# Recognizing a helical surface on a Leifsonia ATPase with a nanobody

A helical surface that mixes oily and charged side chains poses a problem of chemical matching. A binder must cover the nonpolar groups without stripping water from charges it cannot pair. Here the target is an ATPase from Leifsonia, possibly just one domain of it, and the site sets phenylalanine and methionine among serine, arginine and acidic residues.

Target sequence: MPKDDRTRGELEDAHRDENLAARRRIDHAEEAVAHYRSRMTSMQESFYEFAARNDAANDPEFRTALQNVTDEIDRNVREASAAIARLEEEHQAALARQARELDDHADAQREKRQATD

Starting nanobody sequence: QVQLQESGGGLVQPGGSLRLSCAASGSIFSIVYMGWYRQAPGKQREQVATIASFGYILYADSVKGRFTISRDNAKNTVYLQMNSLKPEDTAVYYCNAVVLLDDGTRVDSWGQGTQVTVSS

A model of the two together, with the target as the first chain:
């Protein structure tokens, strides 16, 4: 007999733990992106101060290199944001699966009760 | 804090070579740029060579083609290879680094300086 060995409470506890872990992963990723943005802003400000100190703002090579850094930062933020969006999608899919598992568990319990009557 | 340790100065004849080193230590999140300034007696401190974390390198016009700055990121160290030295290169050479700490604090650090003397 294939067994549903878990009580409904055990199934719900497993779902709760799964959801907490998913939320924690998303929260940590969001914090990491915010930290990265903050540090990159500080770094960019320091490059402008470098340009002022050394009269480098008019150097086309400096301006090109700074634009490349800016583009790289923007790309990294977009990629990280897309990764967070995928984590949110995975979490929503897991919620949908969990709902189906609860329904299936309820059906199995009903059938089991009828079989022993 | 950030501390900078220079080495490699000395006395050399015109046309000679020296290599300066500067190692940064401390609680560093990121080095934004590092480089070398120099100051001759009675003159203002001037930029010599600077390397930024994004790869941009700036040389003073007076040293282009003769000096080369490079870095070893694993050791937080920059090097200044000085070739074809001239008496006008005689100065105290100072390492400078601008770094970010973990909390975003910007630190502008200077070494104690190393003497380079080019004399016939």
């Amino acid at each position: 007999m294939p067994k549903d060995d878990r009580t409904r409470g055990e199934l719900e506890d497993a779902h709760r733990d799964e959801n907490l872990a998913a939320r924690r992963r998303i929260d940590h990723a969001e914090e990491a992106v915010a930290h990265y943005r903050s540090r990159m802003t500080s770094m960019q400000e320091s490059f402008y101060e470098f340009a002022a100190r050394n009269d480098a703002a008019n150097d086309p090579e400096f301006r090109t290199a700074l634009q490349n850094v800016t583009d790289e930062i923007d790309r990294n933020v977009r990629e990280a944001s897309a990764a967070i969006a995928r984590l949110e999608e995975e979490h929503q899919a897991a919620l949908a699966r969990q709902a189906r598992e609860l329904d299936d568990h309820a059906d199995a319990q009903r059938e089991k009760r009828q079989a022993t009557d | 804090q950030v501390q900078l340790q220079e080495s490699g100065g000395g006395l050399v004849q015109p046309g000679g070579s020296l290599r300066l080193s500067c190692a940064a230590s401390g609680s560093i999140f990121s080095i934004v740029y590092m480089g070398w300034y120099r100051q001759a007696p009675g003159k203002q401190r001037e930029q010599v060579a600077t390397i930024a974390s994004f790869g941009y390198i700036l040389y003073a016009d007076s040293v282009k083609g003769r000096f080369t700055i490079s870095r070893d990121n694993a050791k937080n160290t920059v090097y200044l290879q000085m070739n074809s030295l001239k008496p006008e290169d005689t100065a105290v050479y100072y390492c400078n680094a601008v770094v970010l700490l973990d909390d975003g604090t910007r630190v502008d650090s200077w070494g104690q300086g190393t003497q380079v003397t080019v004399s016939s």

Numbering runs sequentially along each chain, without an antibody scheme, and all mutations are in the binder. Every structure and every outcome at the interface is computed, not measured. Each candidate is made from and compared with the best design so far, initially the starting nanobody.

## Y56K and L58Q

In the binder's CDR2, Y56 lies against the target's F50, D59, E61 and F62 and hydrogen-bonds to D59, while L58 touches the target's F50 and N54. Replacing both brings a large predicted loss. No reliable binding pose emerges, perhaps because polar side chains cover the target's aromatic rings poorly.

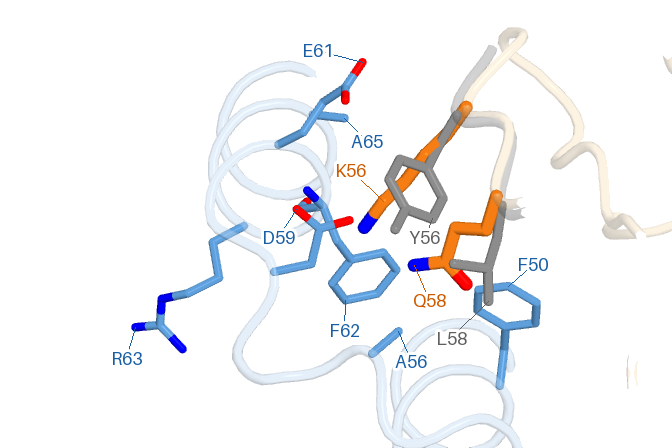
Y56K and L58Q laid onto the earlier pose near target F50, D59, E61 and F62, with old side chains gray, new ones orange and target residues blue. Here and below, any dashes link polar atoms that lie close in one sampled model; the text goes by what most predictions agree on, which may be fewer bonds.

## L100Y and D108L

In CDR3, L100 rests on the target's S42 and M43, and D108 forms a salt bridge with its R53. The candidate scores below the starting design. Y100 keeps that packing and hydrogen-bonds to the target's S46 and S42 backbone, but L108 finds no steady partner, and binder D102 loses its backbone bond to target R39. The losses may outweigh the new bonds.

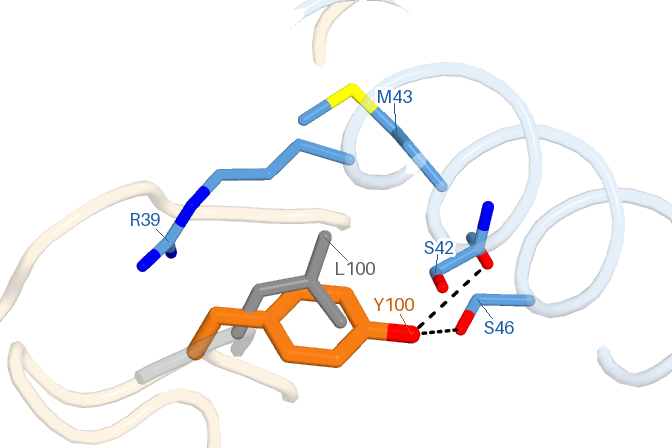
L100Y beside target R39, S42, M43 and S46.

## L101T and D108L

L101 only grazes the target's R39, while D108 pairs with its R53. Together these mutations are expected to reduce affinity. T101 remains marginal, and the salt bridge disappears. Both candidates with D108L give up this charge pair, which suggests it matters, though neither isolates it.

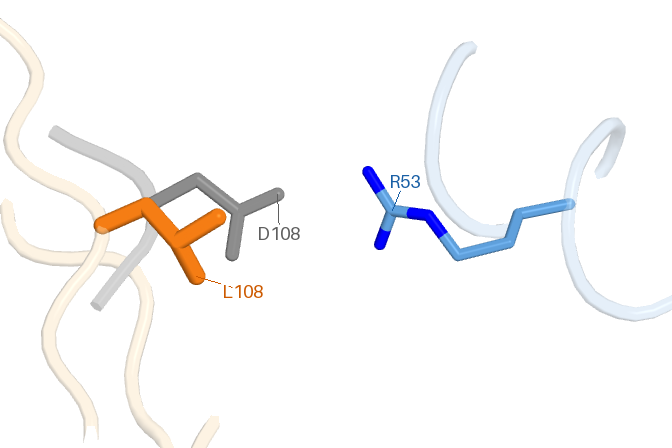
D108L beside target R53.

## S30D

S30, in CDR1, just brushes the target's M43. Aspartate leaves the prediction about level. D30 now packs against M43, but a carboxylate probably gains little from a nonpolar neighbor.

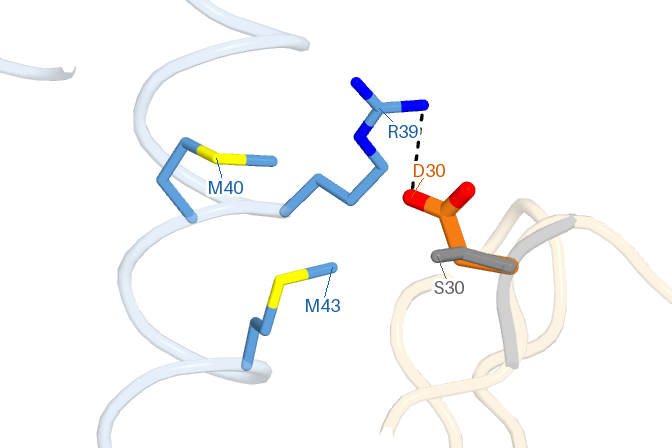
S30D near target R39, M40 and M43.

## Y33L and S53F

Y33 in CDR1 sits on the target's F50, and S53 in CDR2 skims its M43 and F47. The pair makes little predicted difference. L33 still covers F50 and F53 reaches M43, while neighboring binder residues gain some packing and lose some, so the changes may cancel.

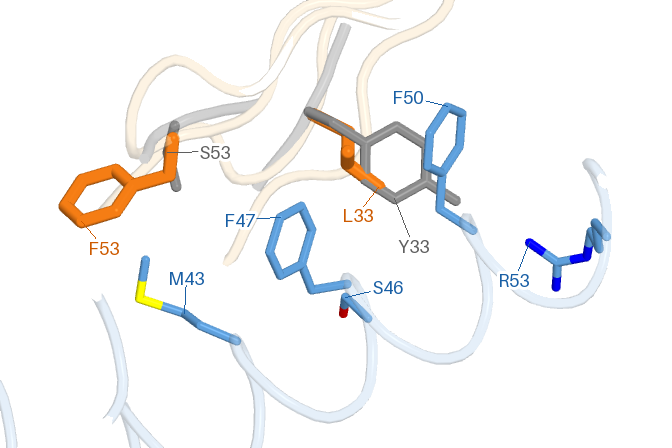
Y33L and S53F among target M43, S46, F47, F50 and R53.

## D103S

D103 in CDR3 makes only glancing contact with the target's R39. With serine, the candidate scores about the same. S103 makes a backbone hydrogen bond to R39, and binder Y37 bonds to target R53, apparently without net benefit.

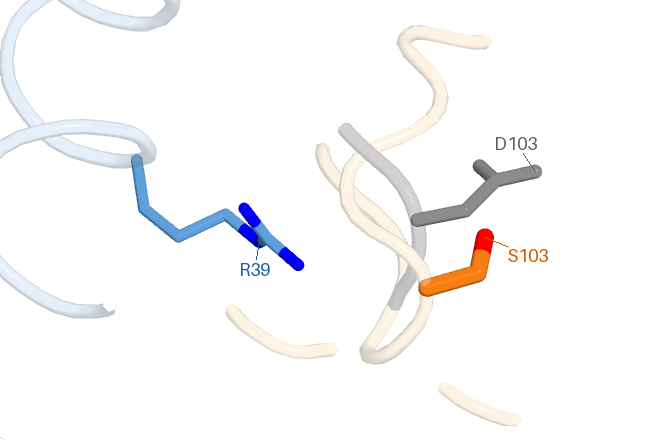
D103S beside target R39.

## Y56M and L100M

Y56 spans the target's F50, D59, E61 and F62, and L100 covers its S42 and M43. Methionine at both positions is expected to reduce affinity sharply. The model settles on no dependable pose. Losing tyrosine's ring and hydroxyl is a plausible cause, although L100M may contribute.

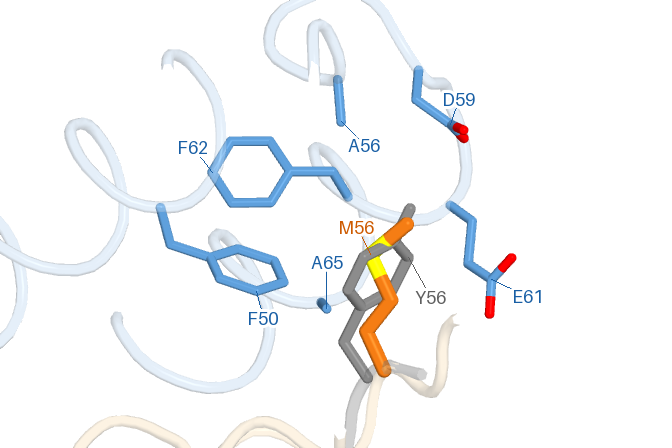
Y56M near target F50, D59, E61 and F62.

## V32H

V32 in CDR1 nestles against the target's M43, S46 and F47. Histidine gives a predicted gain, and V32H is carried forward. H32 packs against the target's S42, M43 and S46 and hydrogen-bonds to S46. Its ring probably suits this partly polar patch by offering both a flat face and a bonding nitrogen. Nearby, binder L100 shifts to target R39, and binder R106 bonds to the backbone of target S42.

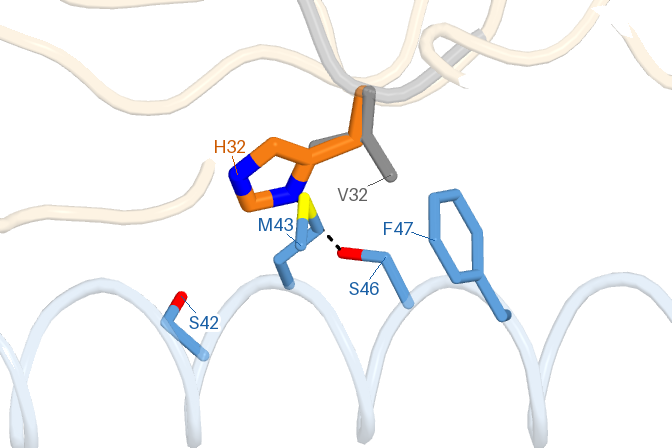
V32H among target S42, M43, S46 and F47.

## D102Q

D102 meets the target's R39 through a backbone hydrogen bond. Glutamine brings no appreciable predicted change. The bond persists, as is reasonable for a contact that does not use the side chain.

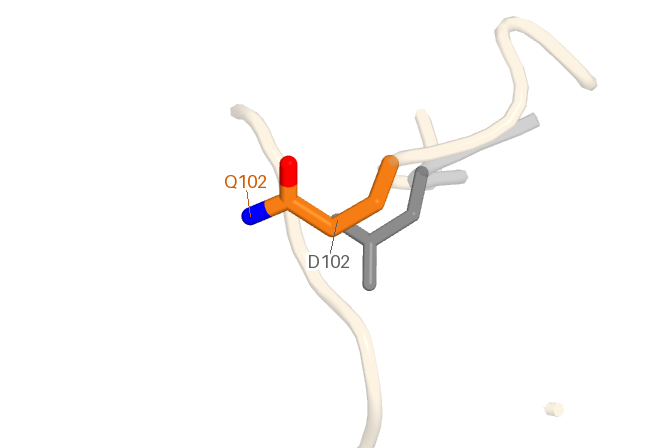
D102Q, with no target residue close enough to draw.

## R106Y

R106 in CDR3 forms salt bridges with the target's E45 and E49 and hydrogen-bonds to its S46 and S42 backbone. The tyrosine candidate scores far below the best design so far. Y106 keeps only a hydrogen bond to E49, suggesting that a neutral ring cannot replace a positive charge beside these glutamates.

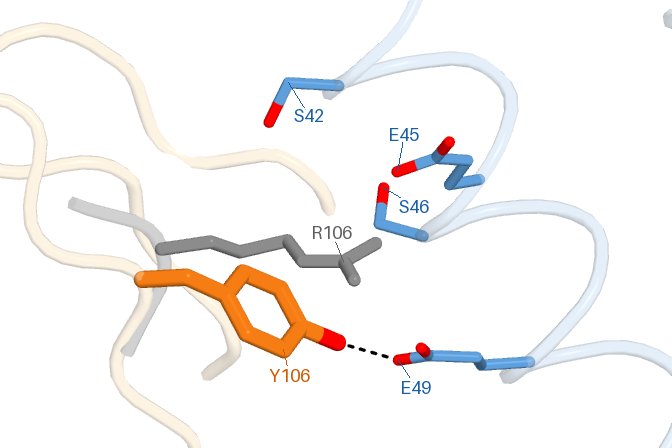
R106Y facing target S42, E45, S46 and E49.

## Y33F and F54I

Y33 now touches the target's S46 and F50 and hydrogen-bonds to its R53, while F54 in CDR2 lies on the target's F47, A65 and V69. The result is a predicted loss. Both replacements keep their packing partners, but F33 cannot hydrogen-bond to R53, and binder R106 loses its bond to target S42. The missing hydroxyl or the smaller isoleucine could be responsible.

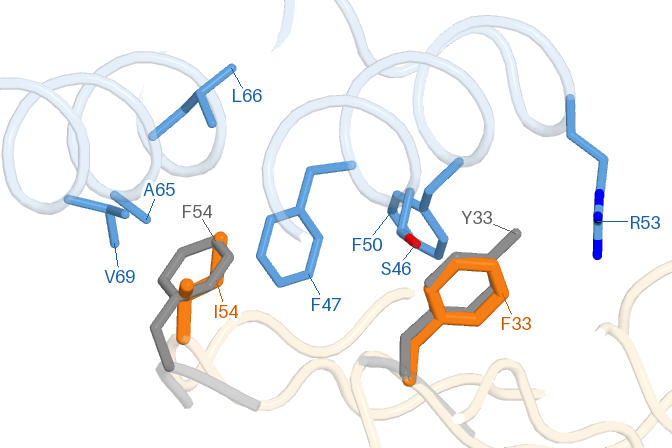
F54I and Y33F near target F47, F50, R53, A65 and V69.

## Y56N and L100M

Y56 still bonds to the target's D59 and packs around it, while L100 now leans on target R39. Predicted affinity falls steeply with these mutations. No trustworthy pose is found. Asparagine can hydrogen-bond but probably lacks tyrosine's reach and surface, though again the effect of L100M cannot be separated.

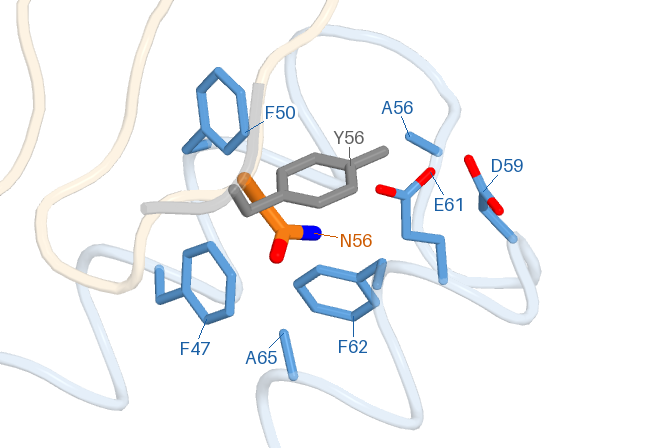
Y56N near target F50, D59, E61 and F62.

## L101H

L101 has only a faint contact with the target's R39. Histidine here causes a large predicted loss. H101 has no steady partner, binder Y56 loses packing on target F50 and D59, and binder N96 loses its bond to target R53. Direct contacts do not explain so large an effect; leucine may help shape CDR3.

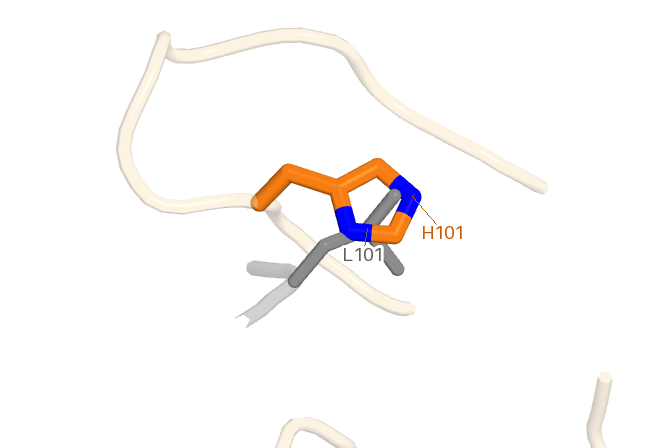
L101H, with no target residue within drawing range.

## S53G and R106K

S53 lightly touches the target's M43 and F47, and R106 engages its S42, E45, S46 and E49. This candidate scores level with the best design so far. G53 stays peripheral, while K106 keeps the S46 hydrogen bond and the E49 salt bridge. Set beside R106Y, this suggests that positive charge matters more than arginine's full network.

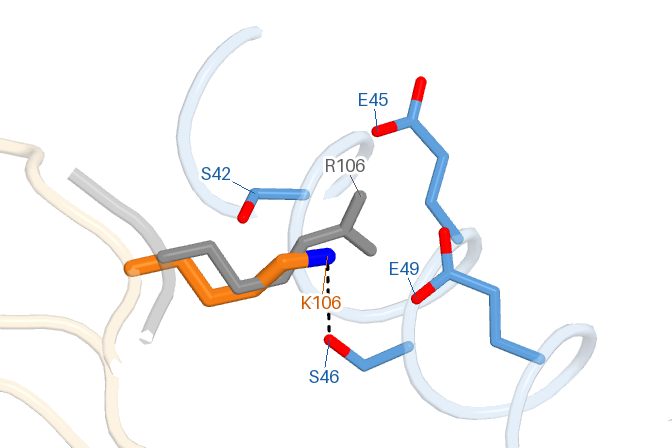
R106K facing target S42, E45, S46 and E49.

## Y56K

Y56, which bonds to the target's D59 and covers its F50, E61 and F62, now changes alone. Lysine is expected to reduce affinity greatly. K56 forms salt bridges with D59 and E61 and touches F62, but leaves F50, and binder R106 loses its links to target S42 and E45. Exposed charge pairs apparently cannot replace tyrosine's ring and hydroxyl, which fits the methionine and asparagine candidates too.

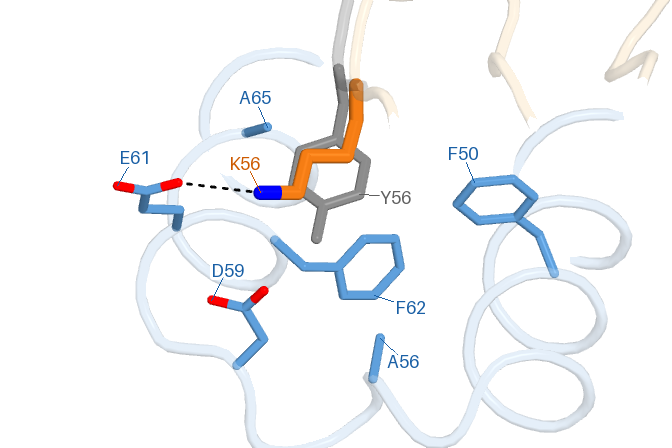
Y56K near target F50, D59, E61 and F62.

## N96T

N96, at the base of CDR3, hydrogen-bonds to the target's R53. The prediction hardly moves with threonine. T96 has no steady contact, so the bond seems dispensable, or is offset by new packing of binder F54 on target L66.

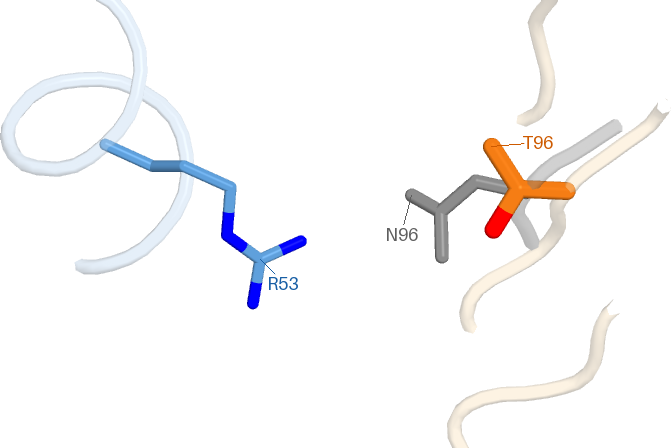
N96T beside target R53.

## Y33H and S53F

Y33 contacts the target's S46, F50 and R53, while S53 sits at the fringe of its M43 and F47. The combination scores below the best design so far. H33 retains only F50, and F53 packs on M43. Since S53F was tolerated alongside Y33L, histidine may cover F50 less well than a nonpolar group, although that earlier candidate lacked V32H.

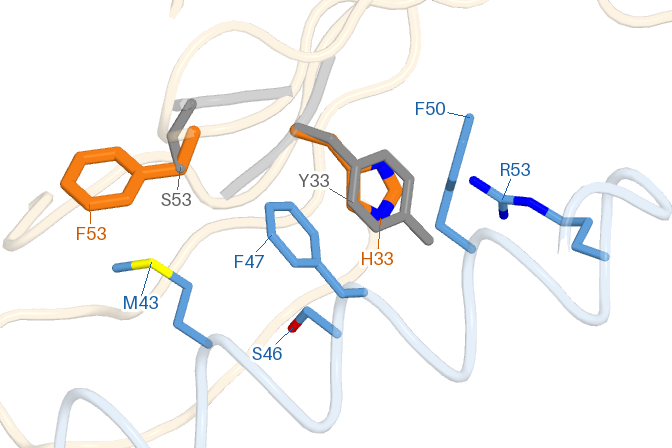
Y33H and S53F among target M43, S46, F47, F50 and R53.

## A52L and G104D

A52 in CDR2 touches the target's F47, and G104 in CDR3 scarcely reaches its R39. The pair is expected to enhance affinity, and both mutations are kept. L52 packs against the target's F47, F50 and F62, while D104 forms a salt bridge with target R39 and a hydrogen bond to target H35. Binder Y56 leaves target F50, and binder Y37 and N96 lose hydrogen bonds. Fuller nonpolar packing and a matched charge probably outweigh these losses, but neither mutation can be credited alone.

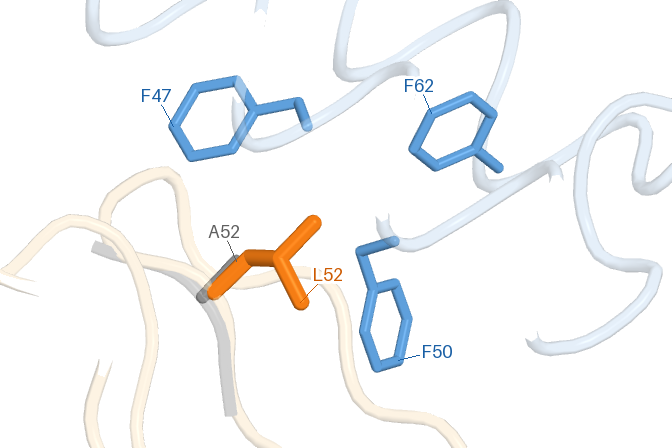
A52L among target F47, F50 and F62.

## What the target asks of a binder

The best design overall carries V32H, A52L and G104D. It scores far above the starting nanobody, with a confidently predicted interface.

Final nanobody sequence: QVQLQESGGGLVQPGGSLRLSCAASGSIFSIHYMGWYRQAPGKQREQVATILSFGYILYADSVKGRFTISRDNAKNTVYLQMNSLKPEDTAVYYCNAVVLLDDDTRVDSWGQGTQVTVSS

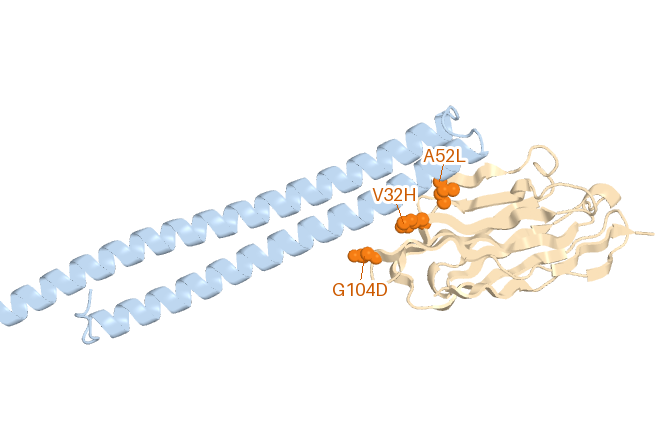
The final complex, with the target pale blue, the binder pale orange and the side chains that differ from the start as orange spheres.

The predictions favor broad nonpolar cover of the target's F47, F50 and F62, supplied by binder Y33, L52, F54 and L58, with F54 extending to target A65, L66 and V69. Where this patch meets target D59, they favor tyrosine at binder position 56, combining a ring with a hydrogen bond.

Along the more polar stretch, they favor histidine at binder position 32 for target S46, and arginine or lysine at 106 for target E49. Aspartate at 104 complements target H35 and R39, though its support comes only together with A52L.

The predictions argue against replacing binder Y56, even with a complementary charge, against tyrosine at 106 and against histidine at 101. More tentatively, they discourage D108L, Y33H and the pairing of Y33F with F54I. The mutations tried at binder positions 30, 96, 102 and 103 change little, so an added contact is not in itself a predicted gain.